A phenylalanine on a loop, in the company of two tyrosines and several arginines and lysines, marks the binding site on this target, a PemK/MazF family toxin from a type II toxin-antitoxin system of Lactococcus. The binder is a helical miniprotein of 76 residues. Every structure and outcome here comes from computational prediction, with no assay behind it.

Target sequence: MEEFDIIVAKVPFENSEDYKWRPVFILSVNSRAVKFLRITTKFATKSEYMQSKYFEIIDYIEAGLNRQSWIDTFRAYPLDDENFKIHVLGKLTERDFERFITFLSDTDFLLK

Starting binder sequence: NEEKKAELRAAGEAAFPEILAEVLAEYGATDPEYYREELASLVEELLRHYVKVNTPNSYQGFVNDVKDLIRDFLEL

Predicted complex (target, then binder):
């Protein structure tokens, strides 16, 4: 698993042992912690402010996704060091990655 | 207008725990303190946005966005 991978991971629900399989976008903030952004198909029903935080993946098939999808940049989530299972789907295309970096700059994205 | 912004800020701060309780009940989630801690900075960001915009719809926009935020976290 590498920074900027698109993966399917079991993500914990609450602080429970329950997990759900979700597509996520990997960010690495430092060598001790991995963070991720949600990938979602729910865009049209969001407010304009929330939509401004969603990055559209244009080449979603090439990235390993089967539906039109967005990276939700409103919140980064910690990927805990508990037992989790992952499967790598792919990566953004070069053009989508360049668009993503510009998007983060334009929206003043800050990893917290 | 500074008075209206202060009223909106106070109303939004009071609303968050109530919204959280409502949405958590819908999903059967049982640890409100966990979600409050995880979402507090983002709820603060939403509140700052709507206080800055300060329109007649700002309060409802804040409430709707907070509900969406909590639901997105629960459906993750």
């Amino acid at each position: 698993m590498e920074e900027f991978d698109i993966i399917v991971a079991k993500v914990p629900f609450e602080n429970s042992e329950d997990y759900k399989w979700r597509p996520v976008f990997i960010l690495s903030v430092n060598s001790r912690a991995v963070k991720f952004l949600r990938i979602t198909t729910k865009f049209a029903t969001k407010s304009e402010y929330m939509q401004s935080k969603y990055f559209e993946i244009i080449d979603y098939i090439e990235a390993g996704l089967n539906r039109q999808s967005w990276i939700d940049t409103f919140r980064a989530y910690p990927l805990d060091d508990e037992n989790f299972k992952i499967h790598v789907l792919g990566k953004l295309t070069e053009r989508d990655f360049e668009r993503f970096i510009t998007f983060l700059s334009d929206t003043d994205f800050l990893l917290k | 207008n500074e008075e209206k912004k202060a009223e909106l800020r106070a109303a939004g701060e009071a609303a968050f725990p109530e919204i959280l309780a409502e949405v958590l009940a819908e999903y059967g989630a049982t640890d409100p303190e966990y979600y409050r801690e995880e979402l507090a900075s983002l709820v603060e960001e939403l509140l700052r946005h709507y206080v800055k915009v300060n329109t007649p719809n700002s309060y409802q926009g804040f409430v709707n966005d907070v509900k969406d935020l909590i639901r997105d976290f629960l459906e993750l």

That phenylalanine is the target's F74, and the binder initially meets it with L42, E45 and L46 from helix 2 and L69 from helix 3. Nearby, acidic binder residues pair with the target's positive charges. Each mutant is made from, and compared with, the best design so far, called the parent.

The first mutant changes D to Y at position 72, in binder helix 3. The aspartate forms salt bridges with the target's R38 and K46, despite lying near the target's own D72. The mutation is predicted to impair binding severely, and the parent stays. No reliable complex emerges, but lost charge pairing and added bulk are both plausible causes.

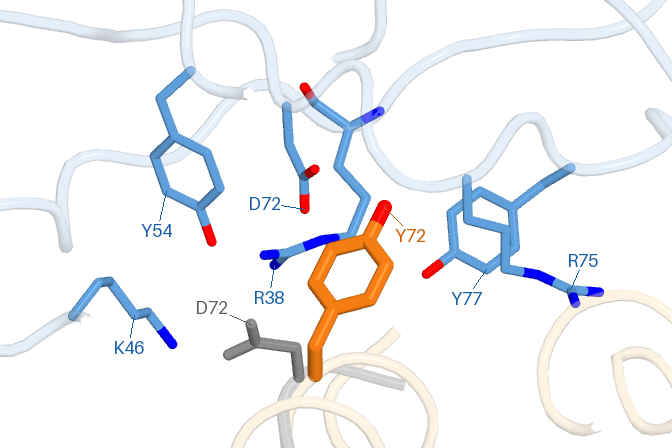
D to Y at position 72, overlaid on the parent's pose, with the old side chain gray, the new one orange, and target R38, K46, Y54, D72, R75 and Y77 blue. The close-ups each come from a single predicted structure, whose polar contacts are dashed; the discussion ignores those that don't recur across predictions.

Two helix 2 mutations come together: Y to Q at position 34 and L to V at position 46. The tyrosine only grazes target E14, while the leucine rests against target Y49 and F74. The pair is predicted to improve binding, and this mutant becomes the parent. Q34 makes no lasting contact, and V46 keeps only Y49. Binder Y50 now reaches target Y49 and binder L69 reaches target M50, though binder E45 loses a hydrogen bond and binder D72 trades its salt bridge to R38 for a backbone hydrogen bond. A smaller side chain may let the helix settle differently, but neither mutation can be credited alone.

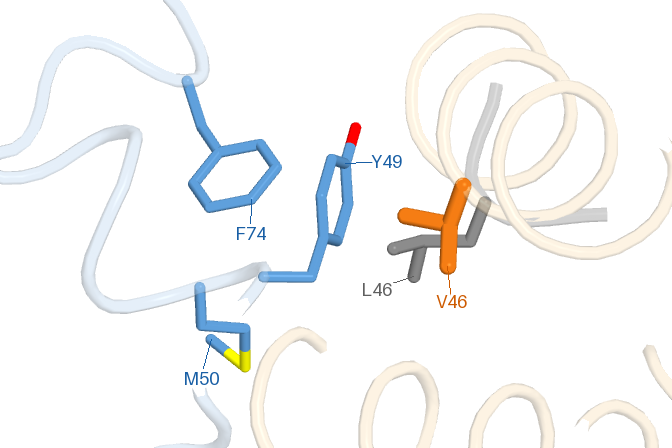
L to V at position 46, with target Y49, M50 and F74.

Also in helix 2, L to N at position 42 replaces a leucine lying against target F74. Binding is predicted to improve, and the asparagine is carried forward. It still touches F74 and adds a hydrogen bond to target R75. Binder E45 and V46 also gain contact with F74, while E45 loses its salt bridge to target K53. The amide probably suits this border between a ring and a charged group because it can engage both.

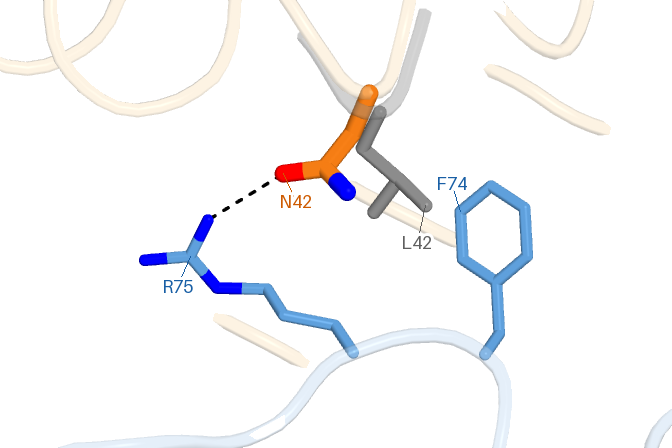
L to N at position 42, with target F74 and R75.

In helix 3, L to I at position 74 alters a binder residue with no consistent target contact. The mutation is predicted to improve binding and joins the parent. Isoleucine does not engage the target either, but binder L39 now touches target R75, and binder L76 gains a backbone hydrogen bond to target R22. The effect seems indirect, perhaps through a change in how the binder's helices fit together.

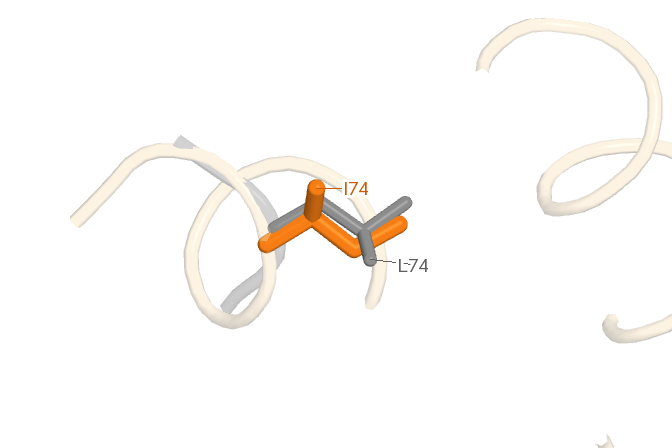
L to I at binder position 74, with no target residue near enough to draw.

At the binder's tail, L to Y at position 76 replaces a leucine that has that backbone bond to R22 and nestles against target R38 and Y77. This is predicted to impair binding greatly, so leucine stays. The tyrosine keeps R38 and hydrogen bonds to the backbone of target P23, but gives up R22 and Y77, and packing around target R75 thins. The larger ring may not fit where leucine sits.

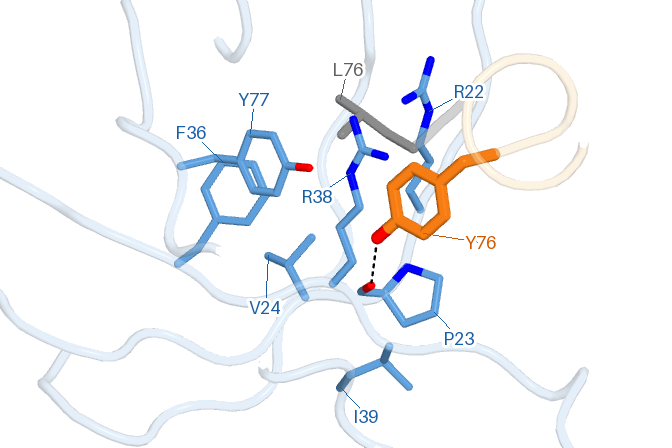
L to Y at position 76, with target residues including R22, P23, R38 and Y77.

The next mutant combines D to I at position 65 with E to D at position 75, both in helix 3. D65 hydrogen bonds to target S47 and touches M50, while E75 has a backbone hydrogen bond to target R22. Together they are predicted to impair binding severely, and neither is kept. The binder cannot be placed with confidence. Isoleucine's side chain cannot hydrogen bond to serine, which offers one explanation, but the shortened acid may contribute too.

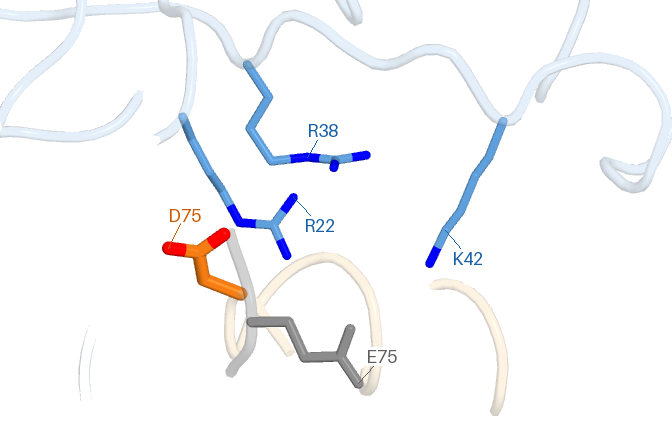
E to D at position 75, overlaid on the parent's pose, with target R22, R38 and K42.

Back in helix 2, N to I at position 42 replaces the asparagine that contacts target F74 and hydrogen bonds to R75. The change is predicted to impair binding and is dropped. Isoleucine touches only F74, and binder L39, E45 and V46 lose packing on the same target loop. Since both leucine and isoleucine fare worse than asparagine, the polar link to R75 probably matters more here than extra hydrophobic surface.

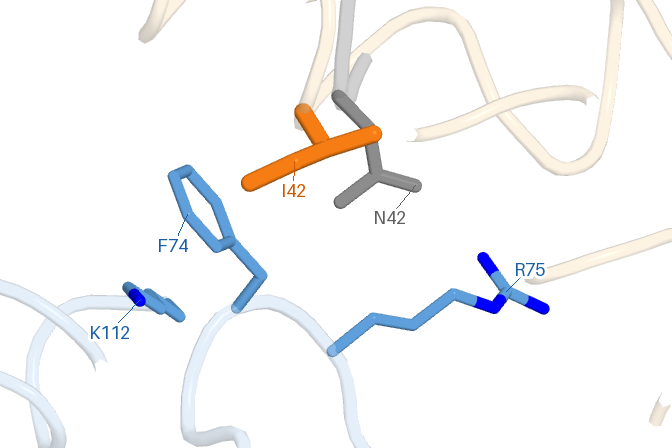
N to I at position 42, with target F74, R75 and K112.

One helical turn along, V to I at position 46 adds a carbon to a side chain touching target Y49 and F74. Predicted binding is essentially unchanged, and valine remains. Isoleucine holds F74 but loses Y49, suggesting that either of these branched hydrophobic residues serves adequately here.

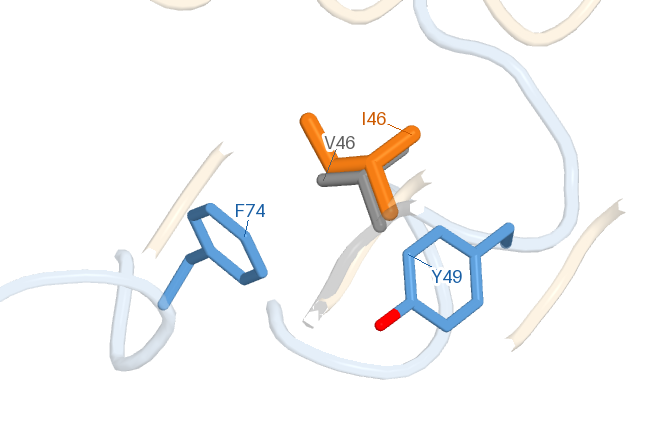
V to I at position 46, with target Y49 and F74.

With L to E at position 76, an acid replaces the terminal leucine that lies against target R38 and Y77. The mutation is predicted to impair binding sharply and is discarded. Glutamate keeps R38 and forms a salt bridge with target K42, but the Y77 contact and the backbone bond to R22 disappear, as does binder D72's salt bridge to R38. Tyrosine and glutamate both gain a polar contact while losing Y77, so this spot appears to prefer a nonpolar side chain of leucine's size.

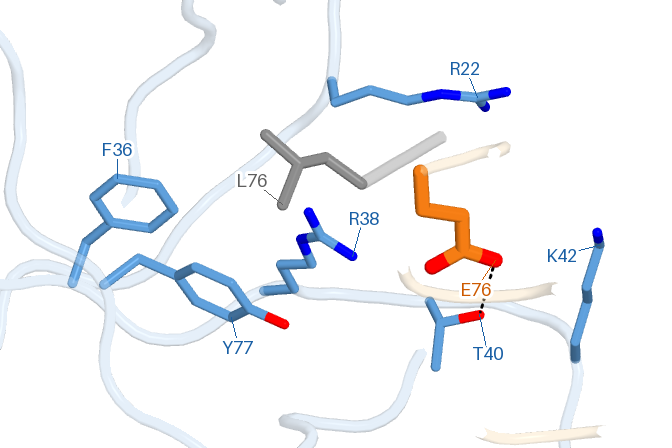
L to E at position 76, with target residues including R22, R38, K42 and Y77.

In helix 2, E to Q at position 45 neutralizes a glutamate that touches target F74 and, in this parent, pairs with target K112. The prediction shows no appreciable change in binding, so the parent stands. Glutamine retains the F74 contact without the salt bridge, which suggests that this charge pair contributes little.

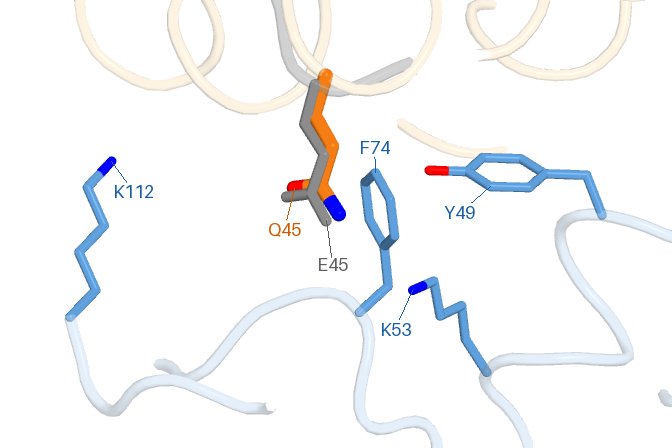
E to Q at position 45, with target Y49, K53, F74 and K112.

The mutation F to Y at position 73 adds a hydroxyl to a helix 3 ring resting on target R75 and Y77. Binding is predicted to stay about the same, and phenylalanine is retained. Tyrosine keeps both partners, and new contacts appear elsewhere, including a hydrogen bond from binder D72 to target Y54. The ring common to both residues probably does the useful work.

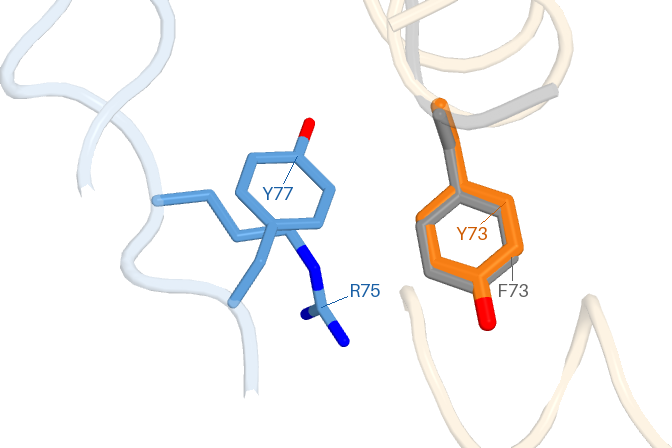
F to Y at position 73, with target R75 and Y77.

Another mutant pairs E to K at position 45 with D to A at position 65. The glutamate contacts target F74 and K112, and the aspartate contacts target S47 and M50. This combination is predicted to impair binding severely and is set aside, with no trustworthy pose to inspect. Lysine may be repelled by the target's nearby lysines, and alanine cannot keep the side-chain hydrogen bond to S47. Both mutants that remove D65 fare badly, but each carries a second mutation, so its role remains unproven.

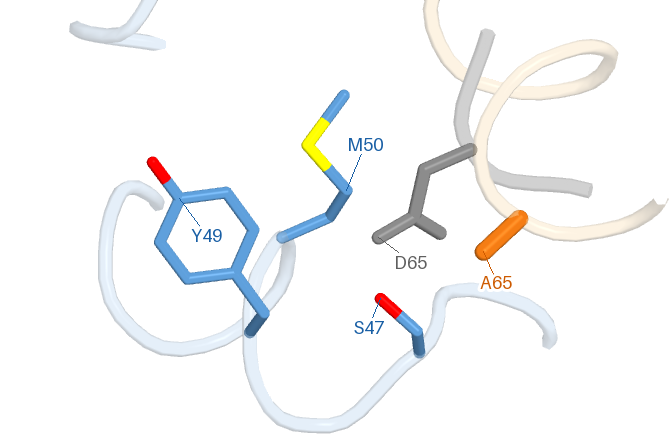
D to A at position 65, overlaid on the parent's pose, with target S47, Y49 and M50.

In the loop between binder helices 2 and 3, T to S at position 55 trims a methyl group from a residue with no stable target contact. The mutation is predicted to leave binding much as it is, and is not adopted. Serine likewise stays out of the interface, the likely reason it matters so little.

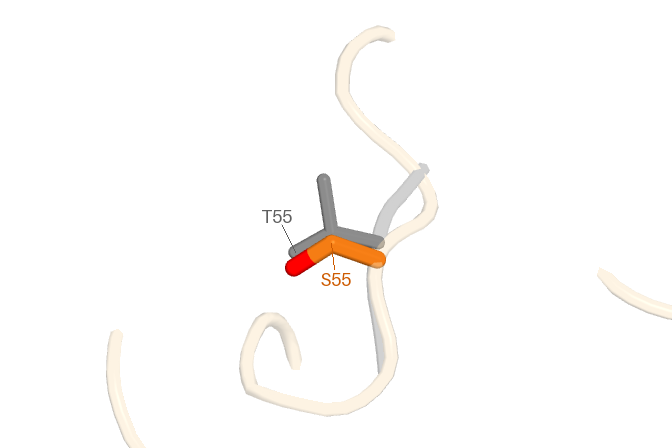
T to S at position 55, with no target residue near enough to draw.

The change of E to Q at position 38 concerns a helix 2 glutamate that holds target R75 through both a salt bridge and a backbone hydrogen bond. Predicted binding holds level, and the parent is unchanged. Glutamine preserves only the backbone bond. As at position 45, the charge seems dispensable when the other contact survives.

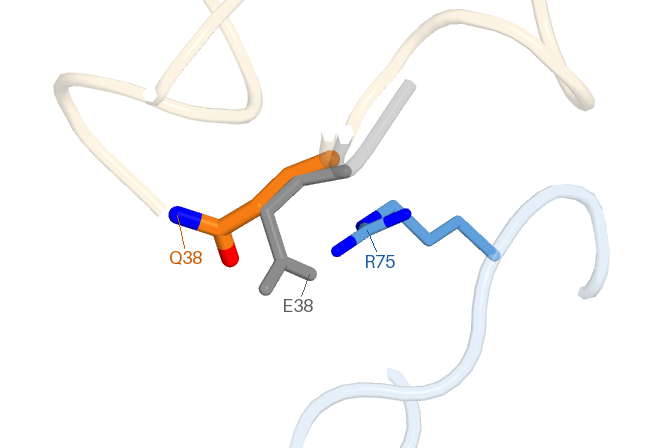
E to Q at position 38, with target R75.

Further along helix 2, H to L at position 49 replaces a histidine that leans on the target's Y49. Leucine is predicted to impair binding heavily, so histidine stays. The modelled complex is too uncertain to yield contacts. Histidine's flat, polar ring may meet the tyrosine in a way that a branched aliphatic group cannot.

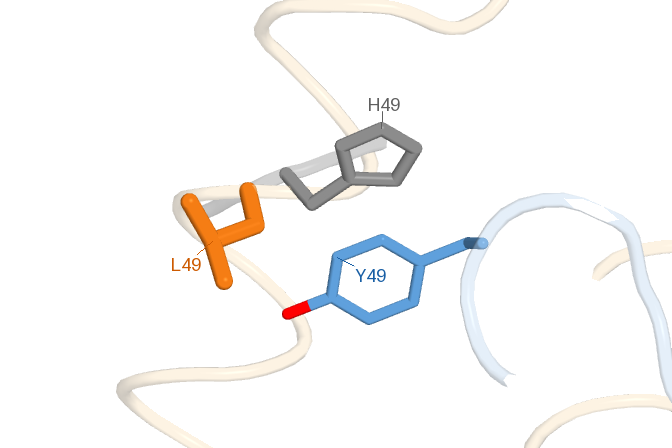
H to L at position 49, overlaid on the parent's pose, with target Y49.

Next door, Y to H at position 50 changes another binder ring that touches target Y49. This mutation is predicted to impair binding by a wide margin and is not kept. Histidine makes no persistent target contact, perhaps because the smaller ring cannot reach far enough.

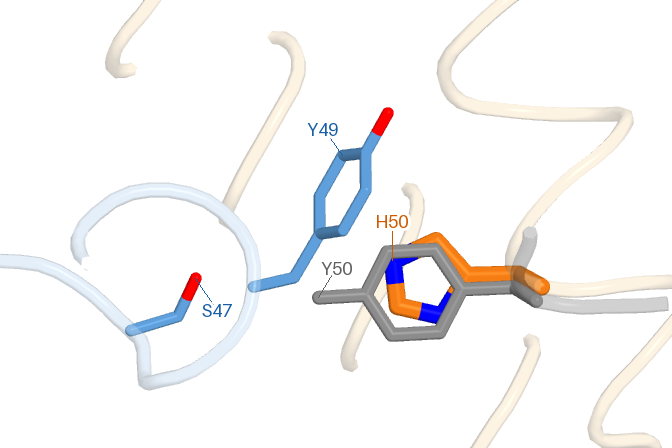
Y to H at position 50, with target S47 and Y49.

In helix 3, D to N at position 72 puts a neutral amide of similar size in place of the acid that pairs with target R38 and K46. It is predicted to impair binding severely, and aspartate stays. Asparagine hydrogen bonds to the target's R38, Y54 and D72 and touches M50, but both salt bridges vanish and the binder shifts, separating its L39 from target R75 and its V46 from target Y49. Because asparagine and tyrosine both fare so poorly, lost charge is a likelier shared cause than bulk.

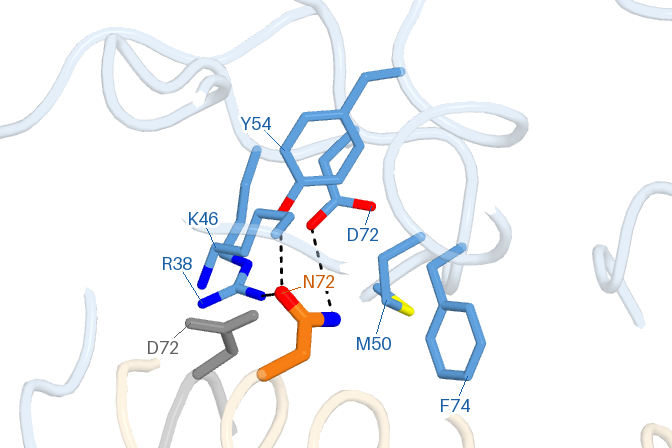
D to N at position 72, with target R38, K46, M50, Y54, D72 and F74.

The best design overall carries Y to Q at position 34, L to N at position 42, L to V at position 46 and L to I at position 74. Together these are predicted to improve binding greatly over the start, and the interface is modelled with confidence.

Final binder sequence: NEEKKAELRAAGEAAFPEILAEVLAEYGATDPEQYREELASNVEEVLRHYVKVNTPNSYQGFVNDVKDLIRDFIEL

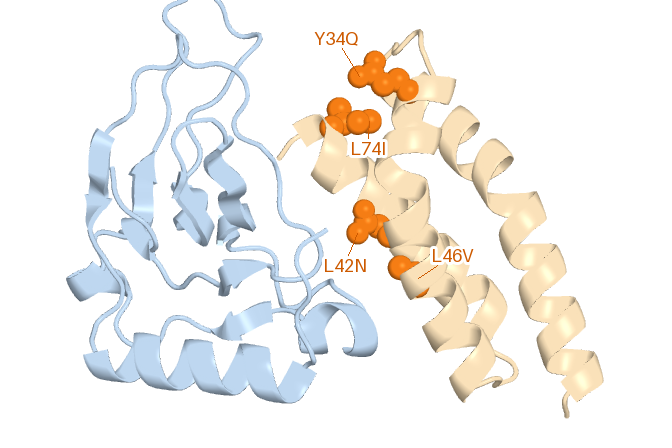
The whole final complex, with the target pale blue, the binder pale orange, and side chains that differ from the start as orange spheres.

Against this target, the predictions favor a binder that covers F74 and Y49 while satisfying particular polar neighbors. On binder helix 2, that means asparagine rather than a hydrophobic residue at 42 to link with target R75, valine or isoleucine at 46, and histidine at 49 and tyrosine at 50 against target Y49. On helix 3, they favor a negative charge at 72 for target R38 and K46, accept phenylalanine or tyrosine at 73, and prefer isoleucine to leucine at 74, away from direct contact. Leucine at 76 completes the interface against target R38 and Y77. Binder D65 is prudent to keep, and the contacts of binder L39 and L69 are present but untested.

The charge at binder position 38 or 45 can be removed singly at little predicted cost. The changes to avoid are neutralizing position 72, putting leucine at 49 or histidine at 50, and trading the terminal leucine for a bulky aromatic or acidic residue, even when the substitute offers new hydrogen bonds or salt bridges.